The starting design is a nanobody modelled against UPF0102 protein PSPTO_4420 from Pseudomonas syringae pv. tomato, with all three of its binding loops (CDRs) on the target.

Target sequence: MIPRSTRQQAGREAEAFALQFLQQQGLRLIEQNWLCKRGELDLVMLDGDTVVFVEVRYRRHCGWGGAVESVDFRKQGKLVTAAQLFLQQVSCWADYPCRFDVIAIEGSPGSFDGSTVPLNWIKSAFDS

Starting nanobody: ELQLVESGGGLVQAGGSLTVSCAASGFTFSDYVMWWSRQAPGKERELVATIRSDGSTNYADTVKGRFTISRDNAKNTLYLQMNSLKPEDTAMYYCARRDRSKITGYYWGQGTQVTVSG

Folding the sequences together gives this model.
């Protein structure tokens, strides 16, 4: 059995919190932690008939007010490539409208109770 | 050349009905998921209704039960029947399809204005 790091646990907890939040907003889960040779998609959600690729950003501390919701151009390119492969492999979604969202979360892993954790949901955070 | 041309918009009183249509050309219309979106002044575009190539549909909660999307594949035409119209339905209405070469790329028509007076 491989020991889990506290950082890996915090990341999984933040992602689970983001998923629960999005489901409370009426989105449905299509896929979680979808892996391909070019990268990973954290959450693939359905918002009505829009397929939403959600990147979850987690940070324990932001000492200078850095923009957690920022996704640099290299990461954006990886997300676009992974989304293209997802639509090719899961072709029932291929012609649906799509968007990329970011969920930015700050806080300690044990404090995820929904109402007190700072969460910023940036819809359509970037285009492909 | 690919074209989407919306029409049928106009001024209607609250509680009234209106049908808008979209003439499509330059692609195999029957193969695509098609949808209507709308944009009110100062607001972001919102997805209103979607229809798949097999005719199955879905609707935004704000229009569910009042709006009906349909398609006539023989005429390459998309329709939106809007009943029980409210002032908050006032918007430019666009038909759209995905640009398969891009994740968030779309083809849109020029739009047709729907204005609902109280």
């Amino acid at each position: 059995m491989i020991p889990r790091s506290t950082r890996q646990q915090a990341g999984r907890e933040a992602e689970a919190f983001a998923l629960q939040f999005l489901q409370q907003q009426g989105l449905r889960l299509i896929e979680q932690n979808w892996l391909c040779k070019r990268g990973e998609l954290d959450l693939v959600m359905l918002d009505g008939d829009t397929v939403v690729f959600v990147e979850v950003r987690y940070r324990r501390h932001c000492g200078w007010g850095g923009a957690v919701e920022s996704v640099d151009f290299r990461k954006q390119g990886k997300l676009v490539t992974a989304a293209q492969l997802f639509l090719q492999q899961v072709s029932c979604w291929a012609d649906y409208p799509c968007r990329f969202d970011v969920i930015a979360i700050e806080g300690s892993p044990g404090s995820f109770d929904g109402s007190t954790v700072p969460l910023n949901w940036i819809k359509s955070a970037f285009d492909s | 050349e690919l074209q989407l041309v919306e029409s049928g918009g106009g001024l209607v009183q609250a509680g009234g009905s209106l049908t808008v249509s979209c003439a499509a050309s330059g692609f195999t219309f029957s193969d695509y998921v098609m949808w209507w979106s709308r944009q009110a002044p100062g607001k972001e575009r919102e997805l209103v209704a979607t229809i798949r190539s097999d005719g199955s549909t879905n609707y935004a909660d704000t229009v569910k039960g009042r709006f009906t999307i349909s398609r006539d594949n023989a005429k390459n035409t998309l329709y939106l029947q809007m009943n029980s119209l409210k002032p908050e339905d006032t918007a430019m209405y666009y038909c759209a399809r995905r640009d398969r070469s891009k994740i968030t790329g779309y083809y849109w028509g020029q739009g047709t204005q729907v204005t609902v007076s109280g």

Residues are numbered sequentially along each chain, without an antibody scheme. CDR1 and part of CDR3 meet the target loop from Asp95 to Pro97, while CDR2 faces target Asp49 and Tyr96. CDR3 also reaches target Ala83 and Gln84 on a helix, Phe100 on a strand, and the terminal Ser128. All structures and effects described here come from computational predictions of the interface, not from measurements.

## Variant 1: Thr104Leu

Thr104 in CDR3 lies against target Arg99 and Phe100 and hydrogen-bonds to Ser128. Changing it to leucine brings a predicted gain, making this the running best. Leu104 gives up those hydrogen bonds and contacts target Cys98, Phe100, Asp127 and Ser128. Its longer, nonpolar side chain probably fits this partly hydrophobic surface better.

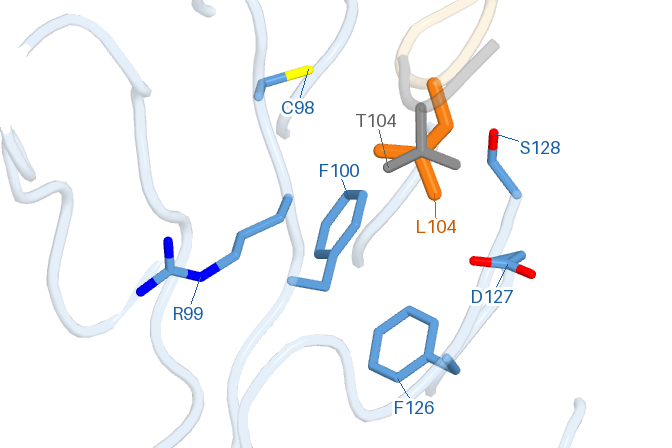
Thr104Leu beside target Cys98, Phe100 and Ser128, with the old side chain gray, the new one orange and target residues blue. Here and below, any dashes link polar atoms that lie close in one sampled model; the discussion ignores those that don't recur across predictions.

## Variant 2: Leu104Ile and Tyr106Met

Leu104, beside target Phe100, becomes isoleucine. Tyr106, a CDR3 residue that rests on target Pro97 and hydrogen-bonds to the Cys98 backbone, becomes methionine. The result is a predicted loss. The binder cannot be placed reliably, and either isoleucine's earlier branching or the missing tyrosine could be responsible.

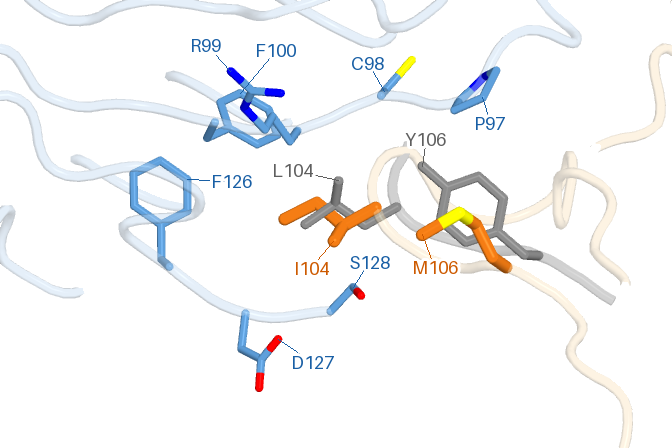
Leu104Ile and Tyr106Met near target Pro97, Cys98 and Phe100.

## Variant 3: Trp35His and Ser101Lys

Histidine replaces CDR1's Trp35, which leans on target Tyr96 and Pro97, and lysine replaces CDR3's Ser101, which grazes target Gln84. A large predicted loss follows, with no dependable pose. The smaller, more polar ring may cover the proline poorly, although the lysine's effect cannot be separated.

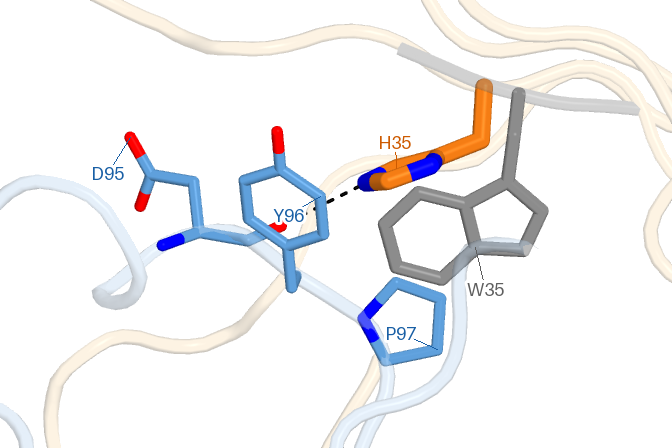
Trp35His beside target Asp95, Tyr96 and Pro97.

## Variant 4: Arg98Ile

Arg98 in CDR3 hydrogen-bonds to the backbone of target Ala94 and Tyr96 and lies along Asp95 and Tyr96. Isoleucine here causes a large predicted loss and leaves the binder's placement uncertain. A short hydrocarbon side chain cannot donate hydrogen bonds to backbone carbonyls, which likely explains the cost.

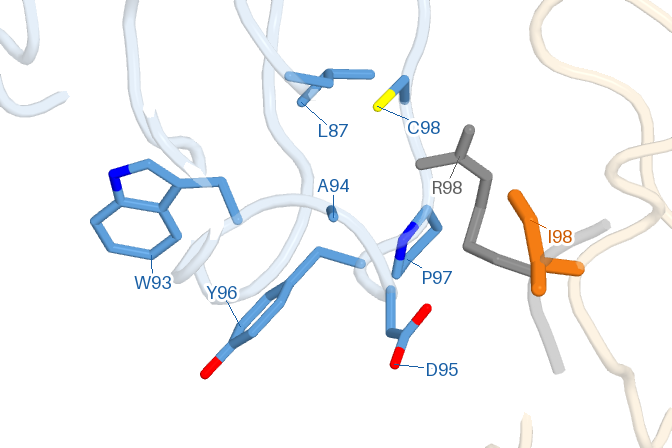
Arg98Ile near target Ala94, Asp95 and Tyr96.

## Variant 5: Val33Thr and Arg98Val

Val33, touching target Asp95 from CDR1, becomes threonine, while Arg98, bonded to the target backbone, becomes valine. The predicted loss is large, and no convincing pose emerges. Losing arginine could be enough, judging by variant 4, so this says little about threonine.

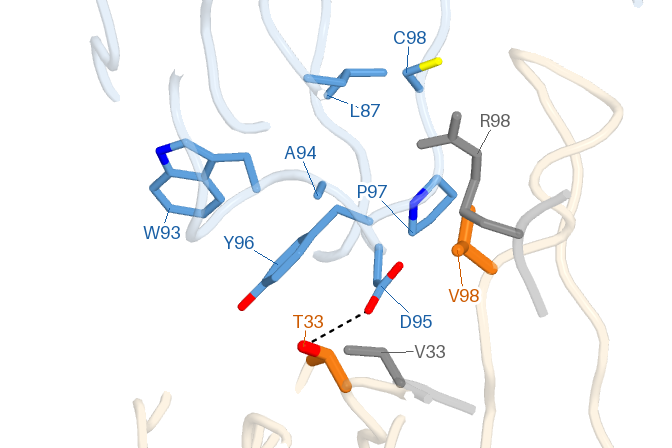
Arg98Val and Val33Thr around target Ala94, Asp95 and Tyr96.

## Variant 6: Tyr106Phe

Binder Tyr106 contacts target Pro97 and the Cys98 backbone; phenylalanine keeps its ring and removes its hydroxyl. This produces a large predicted loss. There is no reliable pose to inspect, but such a minimal mutation suggests that the hydroxyl's bond to the target backbone matters.

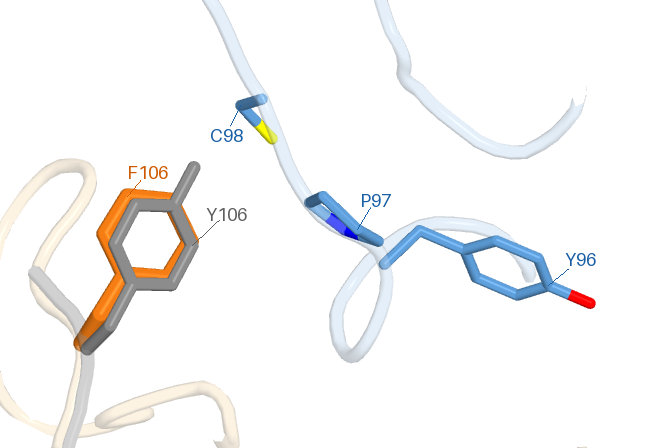
Tyr106Phe beside target Tyr96, Pro97 and Cys98.

## Variant 7: Tyr32Met and Asn58Phe

Tyr32 in CDR1, which only brushes target Asp95, becomes methionine, and Asn58 in CDR2, against target Asp49, becomes phenylalanine. Together they yield a predicted gain and join Leu104 in the running best. Met32 remains peripheral, while Phe58 covers target Gly48 as well as Asp49. That broader coverage may help, but neither mutation is tested alone.

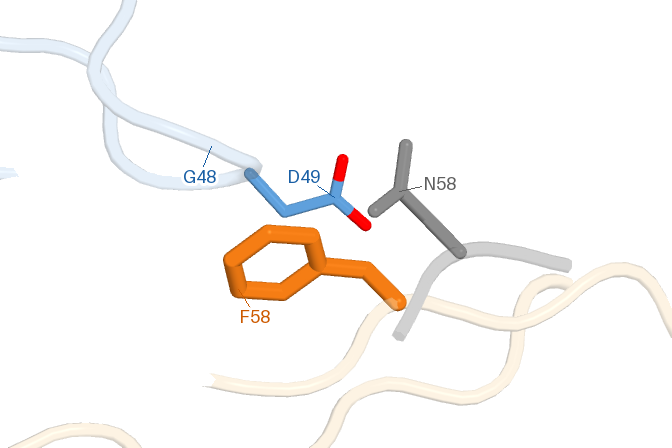
Asn58Phe beside target Gly48 and Asp49.

## Variant 8: Arg52Gln

In the running best, CDR2's Arg52 forms a salt bridge with target Asp49 and rests against Tyr96. Substituting glutamine leads to a predicted loss. Gln52 hydrogen-bonds to both target residues, but neutral bonds apparently do not make up for the charge pair. Binder Tyr106 also loses its contact with target Pro97, which may contribute.

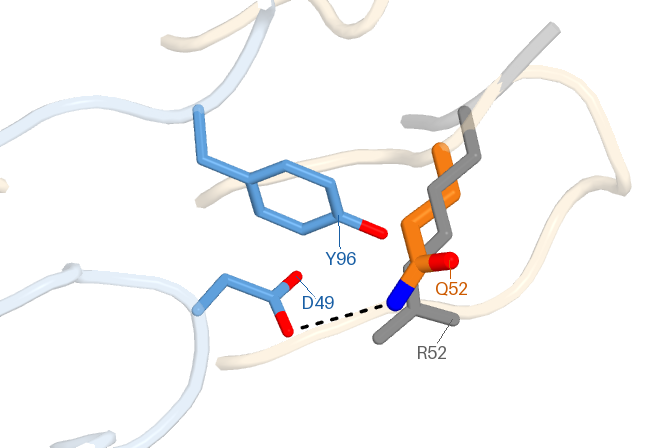
Arg52Gln with target Asp49 and Tyr96.

## Variant 9: Thr50Gln and Tyr106Phe

CDR2's Thr50, next to target Asp49, becomes glutamine, and binder Tyr106, bonded to target Cys98, becomes phenylalanine. The pair shows a large predicted loss and has no trustworthy pose. Tyr106Phe is similarly costly alone, so glutamine's share is unknown.

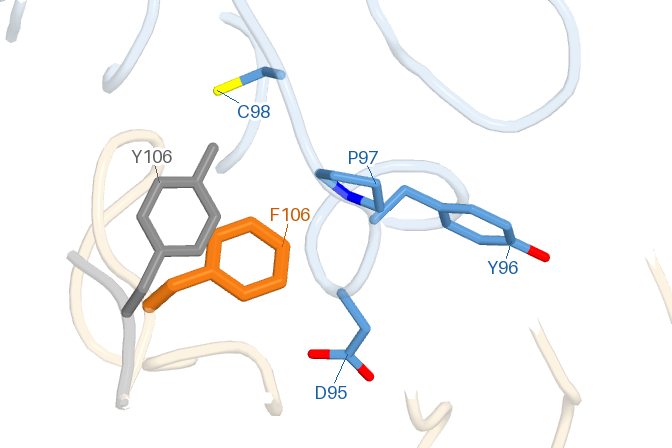
Tyr106Phe laid onto the earlier design's pose, near target Pro97 and Cys98.

## Variant 10: Met32Tyr and Tyr106Asn

Met32, at the edge of target Asp95, returns to tyrosine, while Tyr106, on target Pro97 and Cys98, becomes asparagine. This is a predicted loss. Tyr32 again just skims the target, and Asn106 makes no consistent contact. Asparagine is polar but probably too short to stand in for tyrosine, though the reversion may also count.

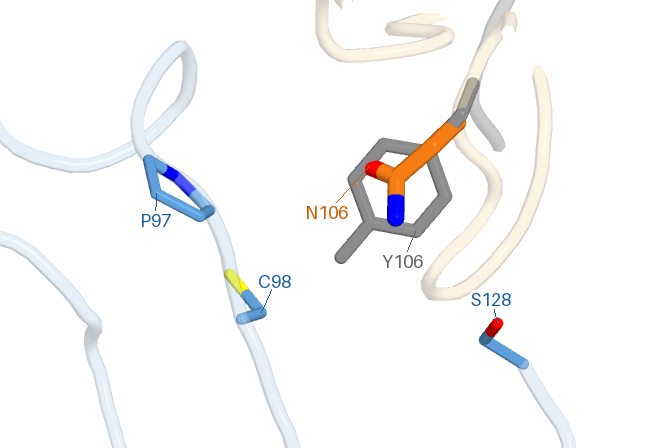
Tyr106Asn with target Pro97, Cys98 and Ser128.

## Variant 11: Val33Leu and Phe58Asn

Val33, now touching target Asp95 and Tyr96, becomes leucine, and Phe58, over target Gly48 and Asp49, reverts to asparagine. A predicted gain carries both into the running best. Leu33 settles against target Tyr96, Asn58 retains both of phenylalanine's partners, and binder Thr50 gains a hydrogen bond to target Asp49. Leucine may suit the aromatic ring, or asparagine the polar loop; either way, position 58 does not seem to need a ring.

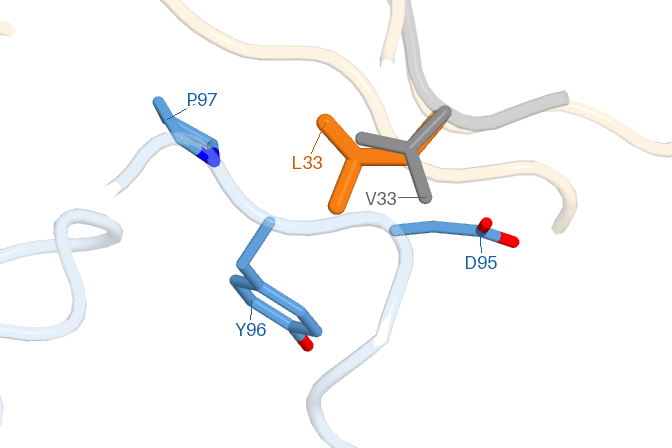
Val33Leu beside target Asp95, Tyr96 and Pro97.

## Variant 12: Leu104Thr

Binder Leu104 now sits differently, contacting Val80, Ala83 and Gln84 on the target helix, plus Phe100 and Ser128, with its backbone hydrogen-bonded to Gln84. Restoring threonine gives a predicted loss. Thr104 recovers its bonds to target Ser128 but leaves the helix, suggesting again that nonpolar packing is worth more here.

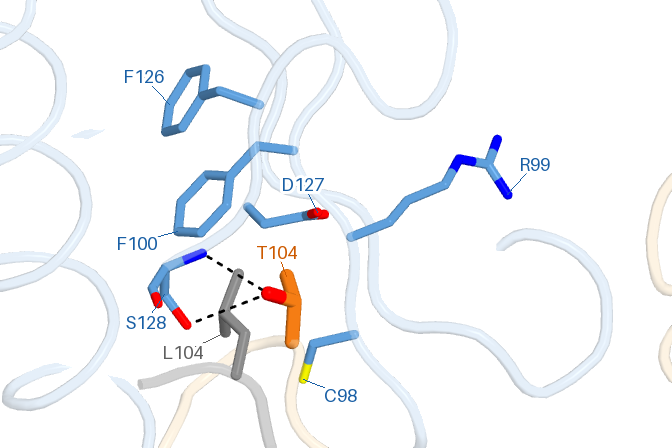
Leu104Thr near target Arg99, Phe100 and Ser128, with the old binder laid onto the new pose.

## Variant 13: Arg98Met and Leu104Ser

Methionine replaces Arg98, which bonds to target Ala94 and Tyr96, and serine replaces Leu104, which lies between the target helix and Phe100. The outcome is a large predicted loss without a well-defined pose. Methionine lacks arginine's hydrogen-bond donors and serine lacks leucine's bulk, so both plausibly contribute.

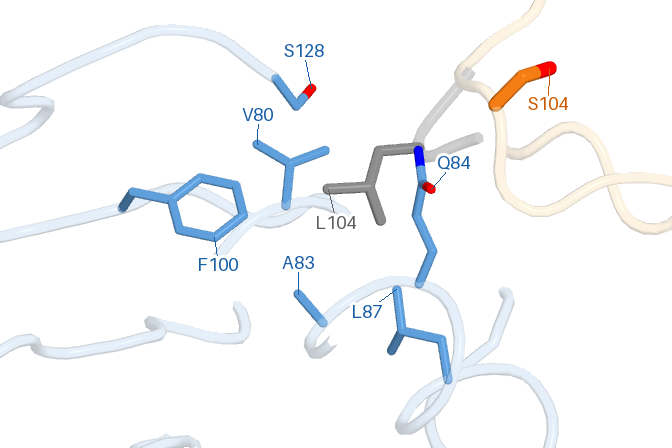
Leu104Ser among target Val80, Ala83, Gln84 and Phe100.

## Variant 14: Thr50Asn and Arg100Leu

Binder Thr50, hydrogen-bonded to target Asp49, becomes asparagine, and CDR3's Arg100, salt-bridged to target Asp95, becomes leucine. These mutations incur a large predicted loss, and the binder's position becomes unclear. Removing the charge opposite Asp95 is a likely cause, but a disturbance at Asp49 is also possible.

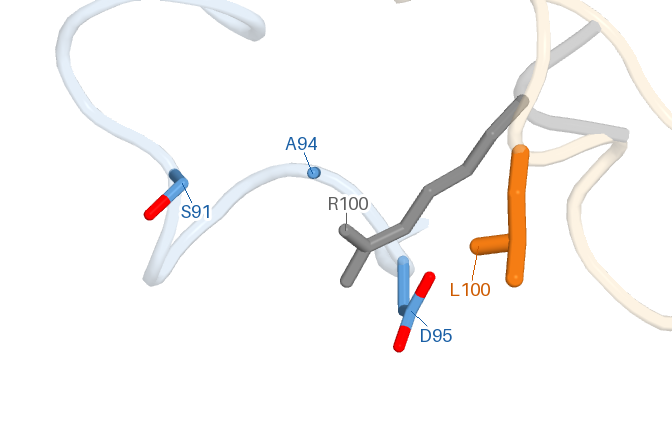
Arg100Leu laid onto the earlier design's pose, near target Ser91, Ala94 and Asp95.

## Variant 15: Lys102Arg and Leu104Thr

CDR3's Lys102, scarcely reaching target Gln84, becomes arginine, while Leu104, against the target helix and Phe100, becomes threonine. A predicted loss results. Arg102 only grazes target Ser128, and Thr104 again trades the helix for bonds to that serine. The resemblance to variant 12 points toward threonine as the cause.

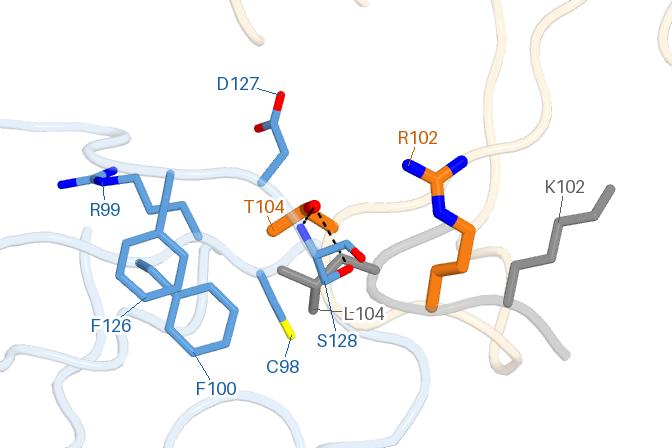
Leu104Thr and Lys102Arg with target Phe100 and Ser128, the old binder laid onto the new pose.

## Variant 16: Ser56Gly

Ser56 in CDR2 has no lasting contact with the target. Mutating it to glycine gives a predicted gain and a new running best. Gly56 makes no steady contact either, although binder Arg52 adds packing against target Asp49. The contacts do not clearly explain the result; glycine may let the loop adopt a more favorable shape.

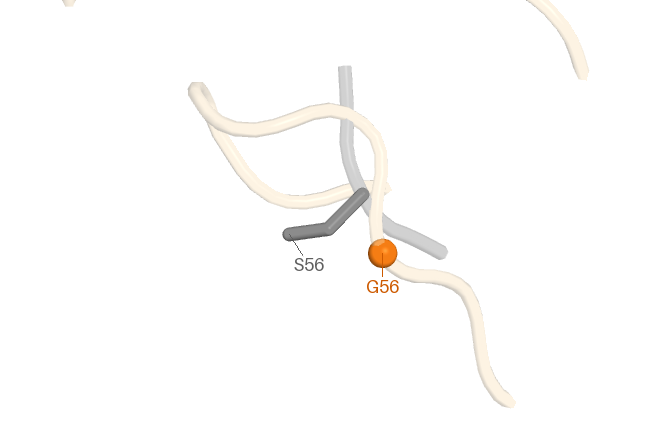
Ser56Gly, with no target residue close enough to draw.

## What this target wants

Variant 16 is the best overall, a large predicted gain over the start, with a confidently modelled interface. It carries Tyr32Met, Val33Leu, Ser56Gly and Thr104Leu.

Final nanobody: ELQLVESGGGLVQAGGSLTVSCAASGFTFSDMLMWWSRQAPGKERELVATIRSDGGTNYADTVKGRFTISRDNAKNTLYLQMNSLKPEDTAMYYCARRDRSKILGYYWGQGTQVTVSG

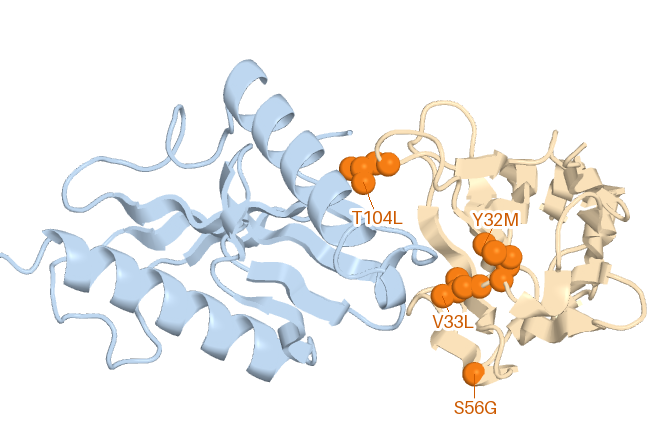
The final complex, with the target pale blue, the binder pale orange and side chains that differ from the start as orange spheres.

The predictions favor a CDR3 that combines hydrogen bonds to the target backbone with hydrophobic packing. Single mutations support arginine at binder position 98, reaching target Ala94 and Tyr96; tyrosine at 106, reaching target Cys98; and leucine at 104, between the target helix and Phe100.

They also favor positive charge opposite the target's aspartates: binder Arg52 at Asp49 and, less certainly, binder Arg100 at Asp95. Binder Leu33 and Trp35 cover target Tyr96 and Pro97, and binder Thr50 hydrogen-bonds to target Asp49, but these positions, like 32 and 58, are tested only in pairs. Glycine is preferred to serine at 56, apparently for indirect reasons.

The changes to avoid, by these predictions, are nonpolar replacements for binder Arg98, removing the hydroxyl or reach of Tyr106, neutralizing Arg52, and small polar residues at 104, even when they add hydrogen bonds.